# Shaping a minibinder against a DUF1579 protein

The target is a DUF1579 domain-containing protein from Alphaproteobacteria, and the sequence used may be one domain of it.

Target sequence: MGNDKRFESLARLVGSWKTTITMHREDGATGDVSHATDVYSWSANRKFLHHDVDADMGGQRHQSFEVIALNPSGEGFVSRSYDPDGSFSDYSCWFEGPAWNIEGAYLRFSGQFSESGDVLSGQWEQLTEAGHWQPFMKVMLRRNADEA

The binder is a helical protein of 70 residues.

Starting design: MSEREKREIAEEIREELRELIEEKPYAALFPLMNFQSLELELSRYMPEEEIERLYFRQFRLARERIERRR

Predicted structure:
């Protein structure tokens, strides 16, 4: 089935990852480096992909949860990212070859899997008031040895 | 709800976000990245274009605060 095969393509994300987060600085200096654990797992009915984030950025811990599903109105996927207080945003997500892309109203991500599939590295950009996208932070996700 | 009451609520929300940015700028990034729900709430109290300006300025302030901490 086409939609089932399309949803199964999210398997590229499934598993546990150790993440390095590097802030982009406008002055050109090396940005702060932070760390997170990212876990992607199938829902019990295998119609959703869960994404748990546990980050420590600047000594401030943050935990968030994202749900990814098939895009009902087109190709690719949709997601909603939640913070613990119930705050959320919706995103569109899609693959292009080795690329994994995420785009919302104010933020977008461009990432690329390594040939082995064990590294996903990319960049978040923010929309500026002038209508341009500028770098915000870089991430590098390395798959843990213990597989989900 | 009166226009005065709307402005008071909007100012309280704006102040809370500003205080978070000043004290915990990394923590402030997360609601700014997940801003859609806050934008919906603020739309009850202020015009959309004012909300967008608030978003852009608060995000910039948070990034500037992070850069100055180290």
């Amino acid at each position: 089935m086409g939609n089932d095969k399309r949803f199964e393509s999210l398997a590229r994300l499934v598993g546990s990852w150790k993440t390095t987060i590097t802030m982009h600085r406008e002055d050109g200096a090396t940005g702060d480096v932070s760390h997170a654990t990212d876990v992607y797992s199938w829902s019990a009915n295998r119609k959703f992909l869960h994404h748990d984030v546990d980050a420590d950025m600047g000594g401030q811990r943050h935990q968030s949860f994202e749900v990814i599903a098939l895009n009902p109105s087109g190709e690719g996927f949709v997601s909603r990212s939640y913070d613990p207080d119930g705050s959320f945003s919706d995103y569109s997500c899609w693959f292009e070859g080795p690329a994994w892309n995420i785009e919302g109203a104010y933020l977008r991500f461009s990432g690329q899997f390594s040939e082995s599939g064990d590294v996903l590295s990319g960049q978040w950009e923010q929309l500026t008031e002038a209508g341009h996208w500028q770098p915000f932070m870089k991430v590098m996700l390395r798959r843990n040895a213990d597989e989900a | 709800m009166s226009e005065r009451e709307k402005r008071e609520i909007a100012e309280e929300i704006r102040e809370e976000l500003r205080e978070l940015i000043e004290e915990k700028p990394y923590a402030a990034l997360f609601p700014l990245m997940n801003f859609q729900s806050l934008e919906l709430e603020l739309s009850r109290y202020m015009p959309e274009e004012e909300i967008e300006r608030l978003y852009f300025r608060q995000f910039r302030l948070a990034r500037e605060r992070i850069e100055r901490r180290r």

The site spans target strands carrying M23, M57, S87 to Y91, L107 and F136, along with loop residues such as R25, Y106 and E129. All structures and outcomes here are predictions drawn from a modeled interface, not measurements. Each design adds one mutation to the best design so far and is compared with it.

## Contacts with the target's strands and loops

Q: Binder L29, in helix 2, rests against target F136. What does L29P do?

A: Computed binding goes down, so leucine stays. Proline still reaches F136, but binder M33 loses contact with target F136 and M137. Proline lacks a backbone NH and may distort the helix that positions M33.

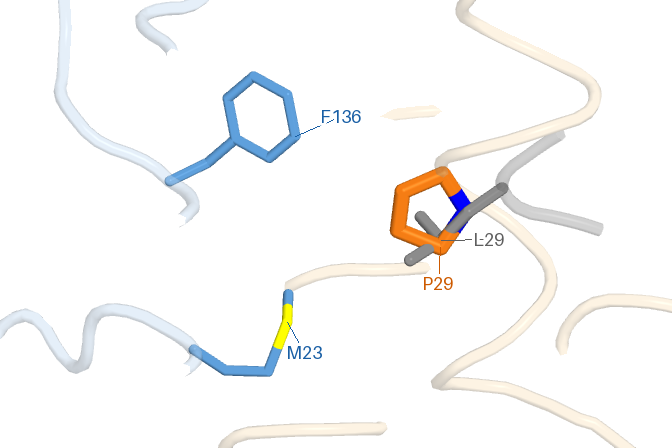
L29P beside target M23 and F136, with the old side chain gray, the new one orange and target residues blue. Dashes in these pictures mark polar contacts in a single prediction; the text counts only contacts that most of the models share.

Q: Binder E67, in helix 4, lies against target R25 and hydrogen-bonds with that residue and the E26 backbone. How does E67Q fare?

A: Predicted binding is essentially unchanged, and the mutation is left behind. Glutamine keeps these contacts and adds a bond to the target's H24 backbone, while binder R63 loses its own. The negative charge seems dispensable.

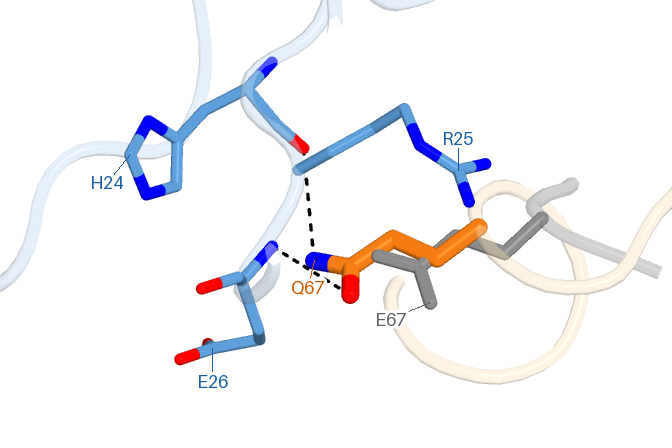
E67Q with target H24, R25 and E26.

Q: Binder S37, in helix 3, touches target S87 and F88 and bonds to the F88 backbone through both its side chain and its backbone. What follows from S37V?

A: Predicted affinity falls, and serine is retained. Valine touches the same residues, but the hydrogen bonds disappear. It has no hydroxyl, and its branched shape probably hinders close approach to the strand.

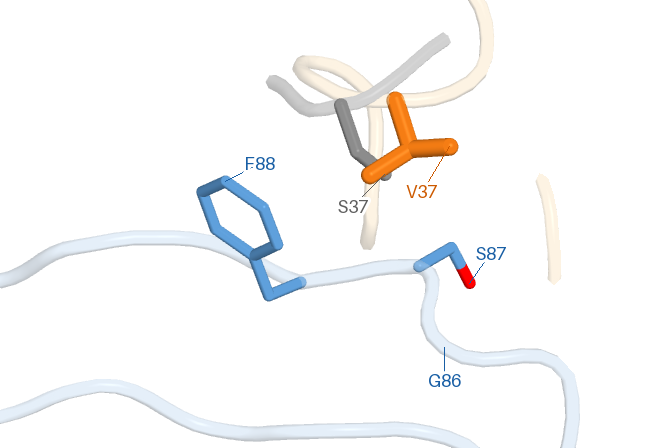
S37V with target G86, S87 and F88.

Q: Binder Y55, in helix 4, leans on target Y106. What is the effect of Y55F?

A: Predicted binding is improved, and this becomes the best design so far. Phenylalanine keeps the Y106 contact. The hydroxyl had no hydrogen bond to the target, so removing it may spare the cost of burying a polar group, though small shifts elsewhere leave the cause uncertain.

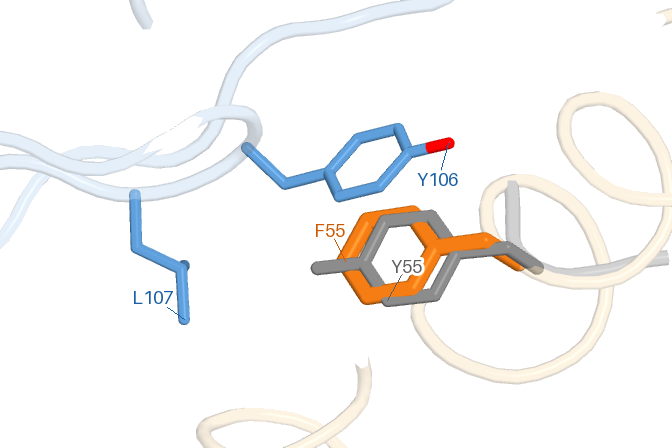
Y55F with target Y106 and L107.

## The binder's loops and adjoining helices

Q: Binder K24 sits in the loop before helix 2, against target Q60. What happens with K24D?

A: Computed binding goes down sharply, so lysine stays. The model can no longer place the binder reliably. Aspartate is shorter and reverses the charge, which may suit this rather acidic target poorly, but there are no dependable contacts to confirm that.

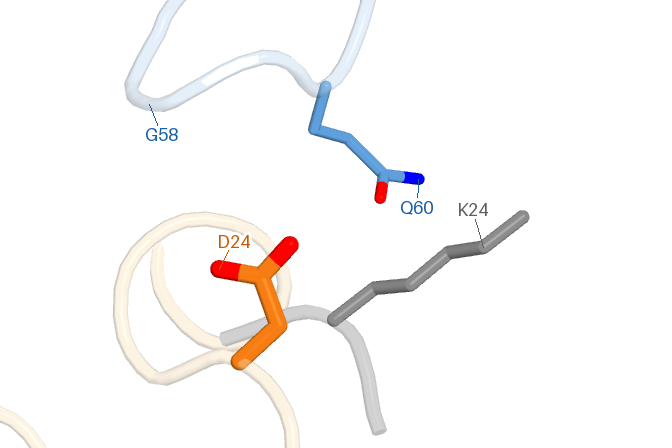
K24D with target G58 and Q60.

Q: Binder E48, in helix 4, has no consistent contact with the target. What does E48F change?

A: Predicted affinity holds about level, and the mutation is not kept. The ring only grazes target Y106, apparently too far out to bury useful surface.

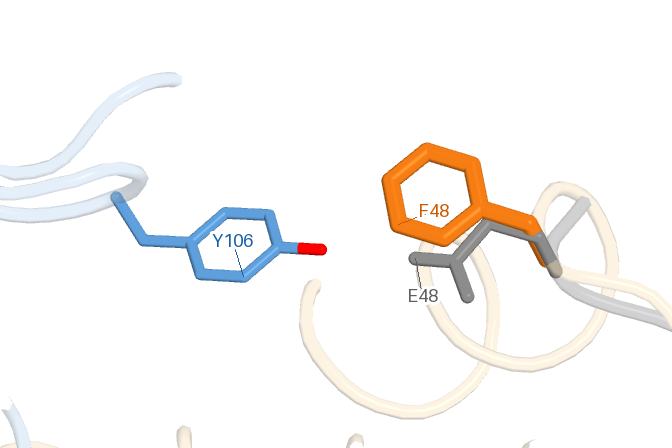
E48F with target Y106.

Q: Binder N34, between helices 2 and 3, hydrogen-bonds to target S81, D83 and the F88 backbone, and also touches S87. How does N34D compare?

A: It is strongly disfavored by the calculation and is dropped. No trustworthy bound arrangement emerges. Aspartate has nearly the same shape as asparagine, but replaces a hydrogen-bond donor with a negative charge that target D83 would likely repel.

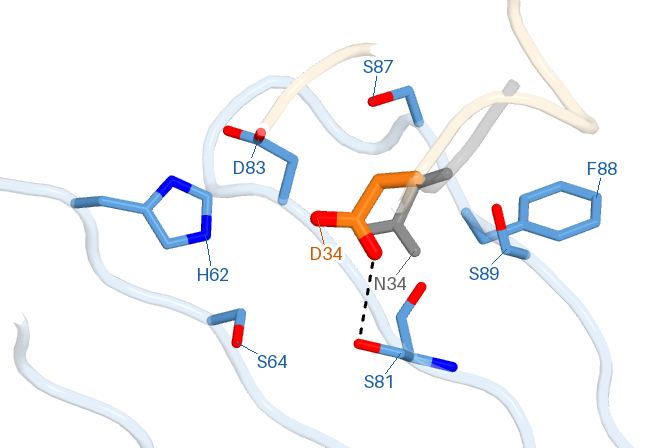
N34D with target S81, D83, S87, F88 and S89.

Q: Binder M33, in helix 2, nestles among target L107, W124, F136 and M137, while its backbone bonds to S89 and Y91. What comes of M33F?

A: Predicted binding is about the same, so methionine remains. Phenylalanine preserves the backbone bonds and most of the nonpolar contacts, trading target W124 for H62. The pocket appears to accept either large hydrophobic side chain.

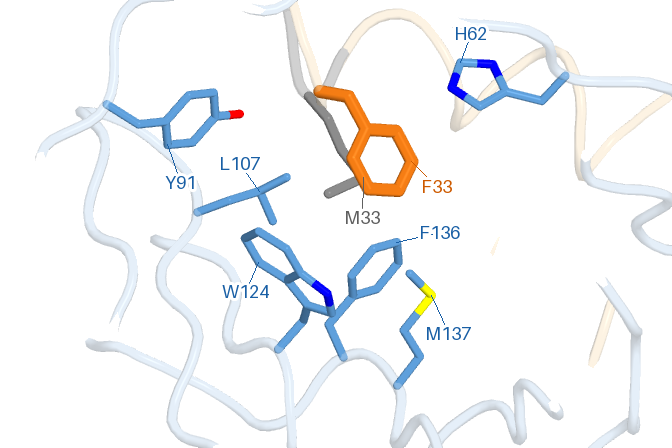
M33F with target H62, Y91, L107, W124, F136 and M137.

## Helix 4 and the periphery

Q: Binder R53, in helix 4, only brushes target E129. What does R53H bring?

A: Computed binding hardly moves, and arginine stays. Histidine lies against E129 and hydrogen-bonds to it, but a bond at the rim competes with water and may be worth little.

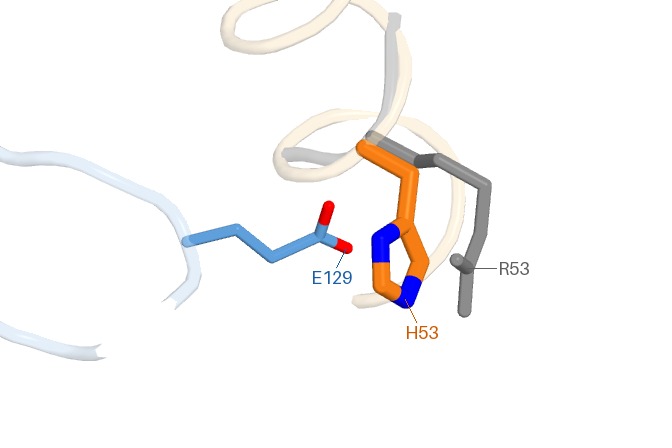
R53H with target E129.

Q: Binder F56, in helix 4, contacts target Y106, L127, T128 and E129. What is the result of F56L?

A: Predicted affinity falls steeply, and the mutation is discarded. Leucine keeps L127 and E129 but loses Y106 and T128. A new salt bridge from binder R60 to target E129 does not compensate. The broad ring probably spans this patch in a way leucine cannot.

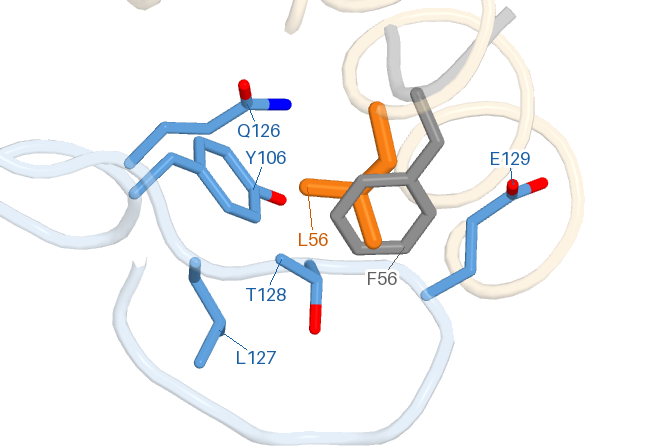
F56L with target Y106, L127, T128 and E129.

Q: Binder R63, in helix 4, forms a salt bridge with target E26, hydrogen-bonds to Q126, Q134 and the P135 backbone, and touches F136. How does R63M perform?

A: Computed binding goes up, and M63 joins F55 in the best design so far. Methionine gives up the polar bonds and settles against target M23 and F136. A nonpolar chain plausibly suits these neighbors better than a charge that must shed water to fit.

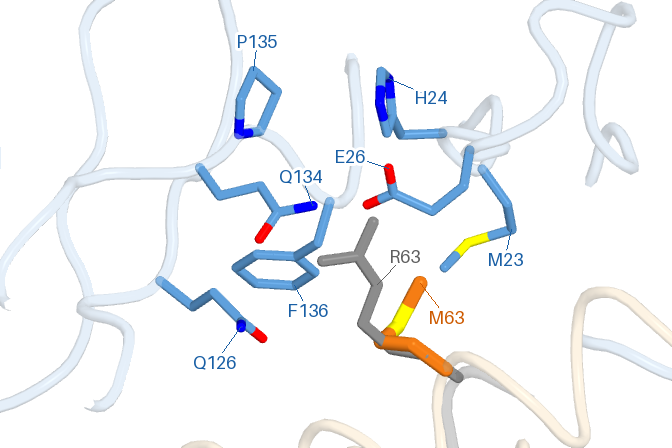
R63M with target M23, E26, Q126, Q134, P135 and F136.

Q: Binder E19, in helix 1, makes no lasting contact with the target. What does E19R do?

A: Predicted binding is effectively unchanged, so glutamate stays. Arginine finds no steady partner either, suggesting that the position is too remote for its charge to matter much.

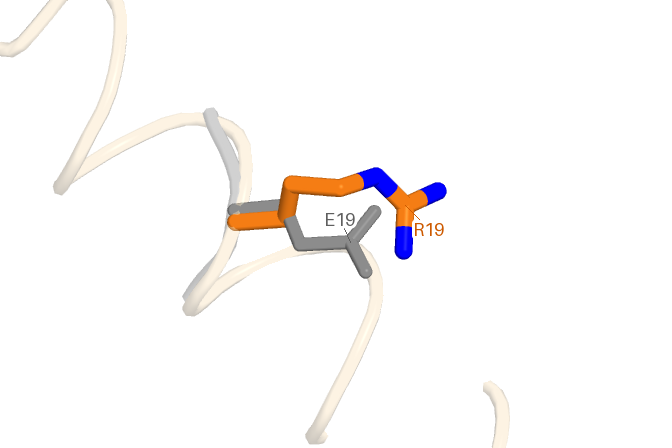
E19R, with no target residue near enough to be drawn.

Q: Back at binder F56, whose ring lies against target Y106 and L127 to E129, what happens with F56R?

A: The mutation is predicted to impair binding and is not adopted. Arginine keeps L127 to E129 and bonds to the T128 backbone, but misses Y106. Its length may explain why it costs less than leucine, while their shared loss of Y106 points to the value of ring contact.

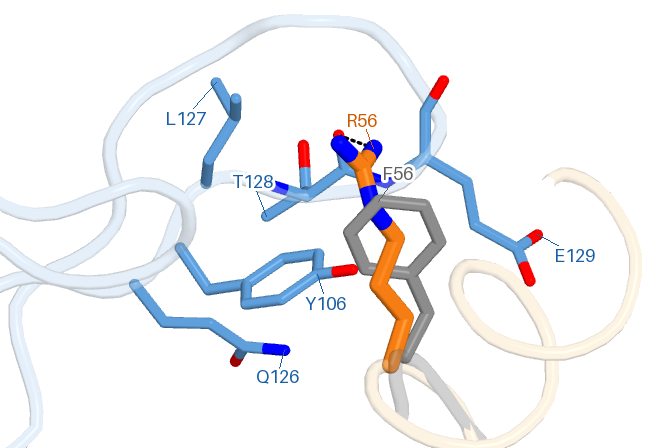
F56R with target Y106, L127, T128 and E129.

Q: Binder R70, at the C terminus, touches target D32 and lies near the positive charge of target R25. How does R70H fare?

A: Predicted affinity stays much the same, and arginine remains. Histidine avoids the like-charge pairing but makes only glancing contact with D32. The effects may cancel, or both may be minor at the chain's end.

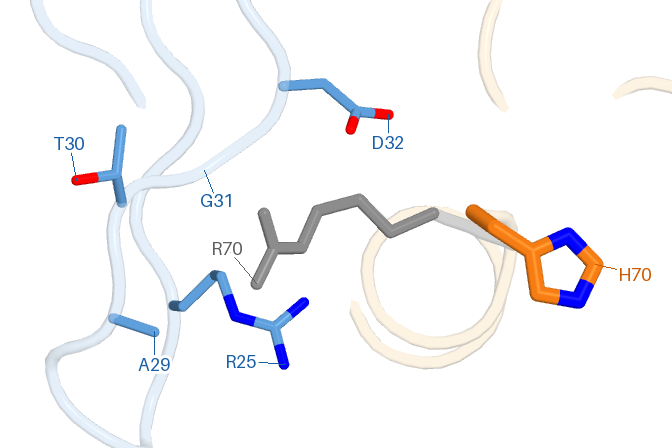
R70H with target R25 and D32.

## Around target D83, Y106 and L107

Q: Binder E39, in helix 3, lies against target Y106 and hydrogen-bonds to it. What follows from E39L?

A: Predicted binding is greatly reduced, so glutamate is kept. The binder's placement becomes uncertain. Leucine's side chain cannot accept a hydrogen bond, which may matter here, although the loss of one bond is an incomplete explanation for so large a drop.

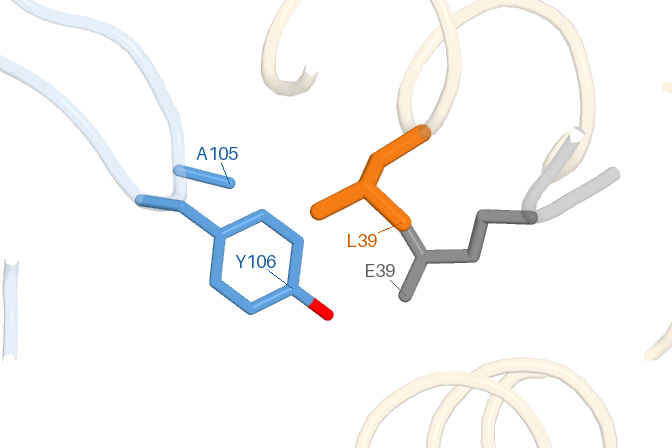
E39L laid onto the earlier design's pose, with target A105 and Y106.

Q: Binder N34 still hydrogen-bonds to target S81 and D83 and touches S87 and F88. What is the effect of N34G?

A: Computed binding goes down, and asparagine stays. Glycine loses those bonds and only skims the surface. The penalty is smaller than with aspartate, consistent with a missing amide being costly and a negative charge beside D83 being costlier.

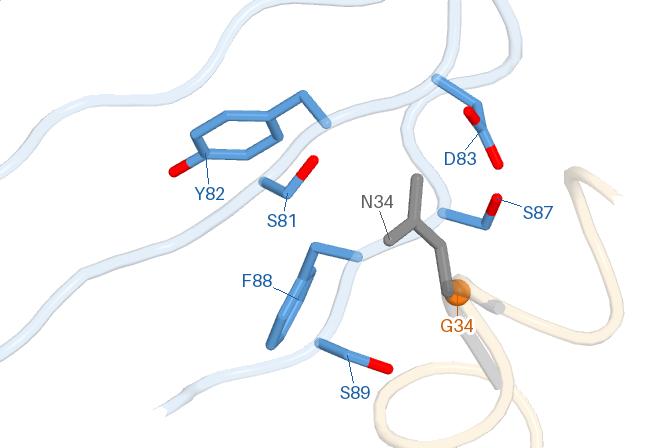
N34G with target S81, D83, S87, F88 and S89.

Q: Binder P31, in helix 2, makes only faint contact with target D83. What does P31K do?

A: Predicted affinity rises, and the mutation enters the best design so far. Lysine forms a salt bridge with target D85 and a hydrogen bond with S87. Its long, positive side chain likely complements this acidic patch, and removing proline may also ease the helix.

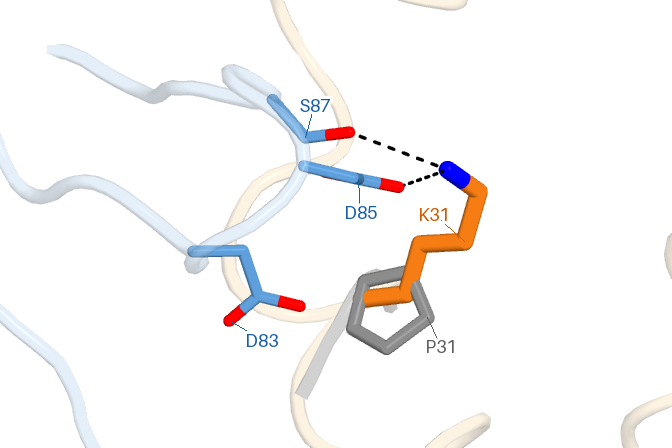
P31K with target D83, D85 and S87.

Q: Binder F59, in helix 4, sits against target L107, Q126 and F136. How does F59Q compare?

A: Predicted binding is reduced, so phenylalanine is retained. Glutamine hydrogen-bonds to Q126 and the L127 backbone but loses L107 and F136. The polar bonds apparently cannot replace the ring's hydrophobic contacts.

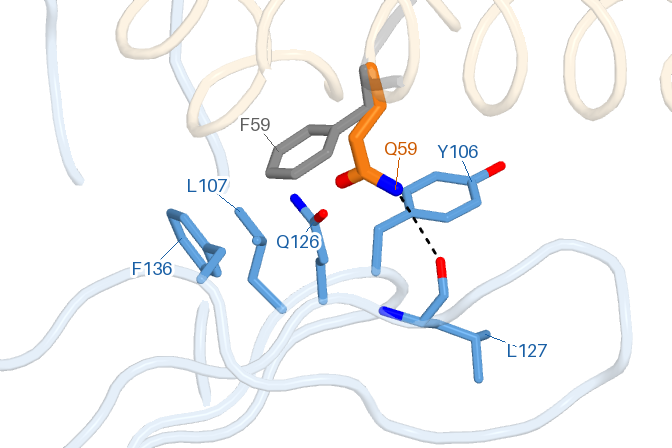
F59Q with target L107, Q126, L127 and F136.

## The whole interface

The best design overall carries Y55F, R63M and P31K. Its predicted binding is greatly improved over the start, and its interface is modeled with confidence.

Final design: MSEREKREIAEEIREELRELIEEKPYAALFKLMNFQSLELELSRYMPEEEIERLFFRQFRLAMERIERRR

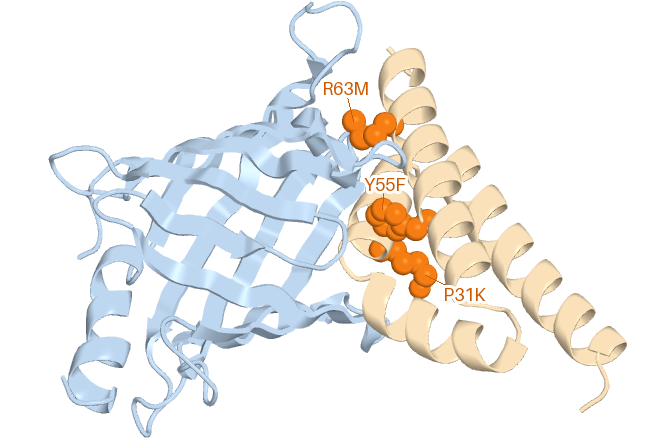
The final complex, with the target pale blue, the binder pale orange and the side chains that differ from the start as orange spheres.

The predictions favor a binder that covers the target's M23, L107, F136 and M137 with large nonpolar side chains: methionine or phenylalanine at binder position 33, phenylalanine at 59 and methionine at 63. Around target Y106 they favor phenylalanines at 55 and 56, together with a hydrogen-bonding glutamate at 39.

Along target S81 to D90, the calculation prefers precise polar contacts: a neutral amide at binder 34, a small hydroxyl at 37 and a lysine at 31 that reaches target D85. Binder Y26 and Q36 also make extensive modeled contacts, though neither is tested. The substitutions tried at 19, 48, 53, 67 and 70 make little predicted difference.

The predictions argue against aspartate at binder 24 or 34, glycine at 34, proline at 29, nonpolar replacements at 37 or 39, and giving up the rings at 56 or 59, even in exchange for new hydrogen bonds.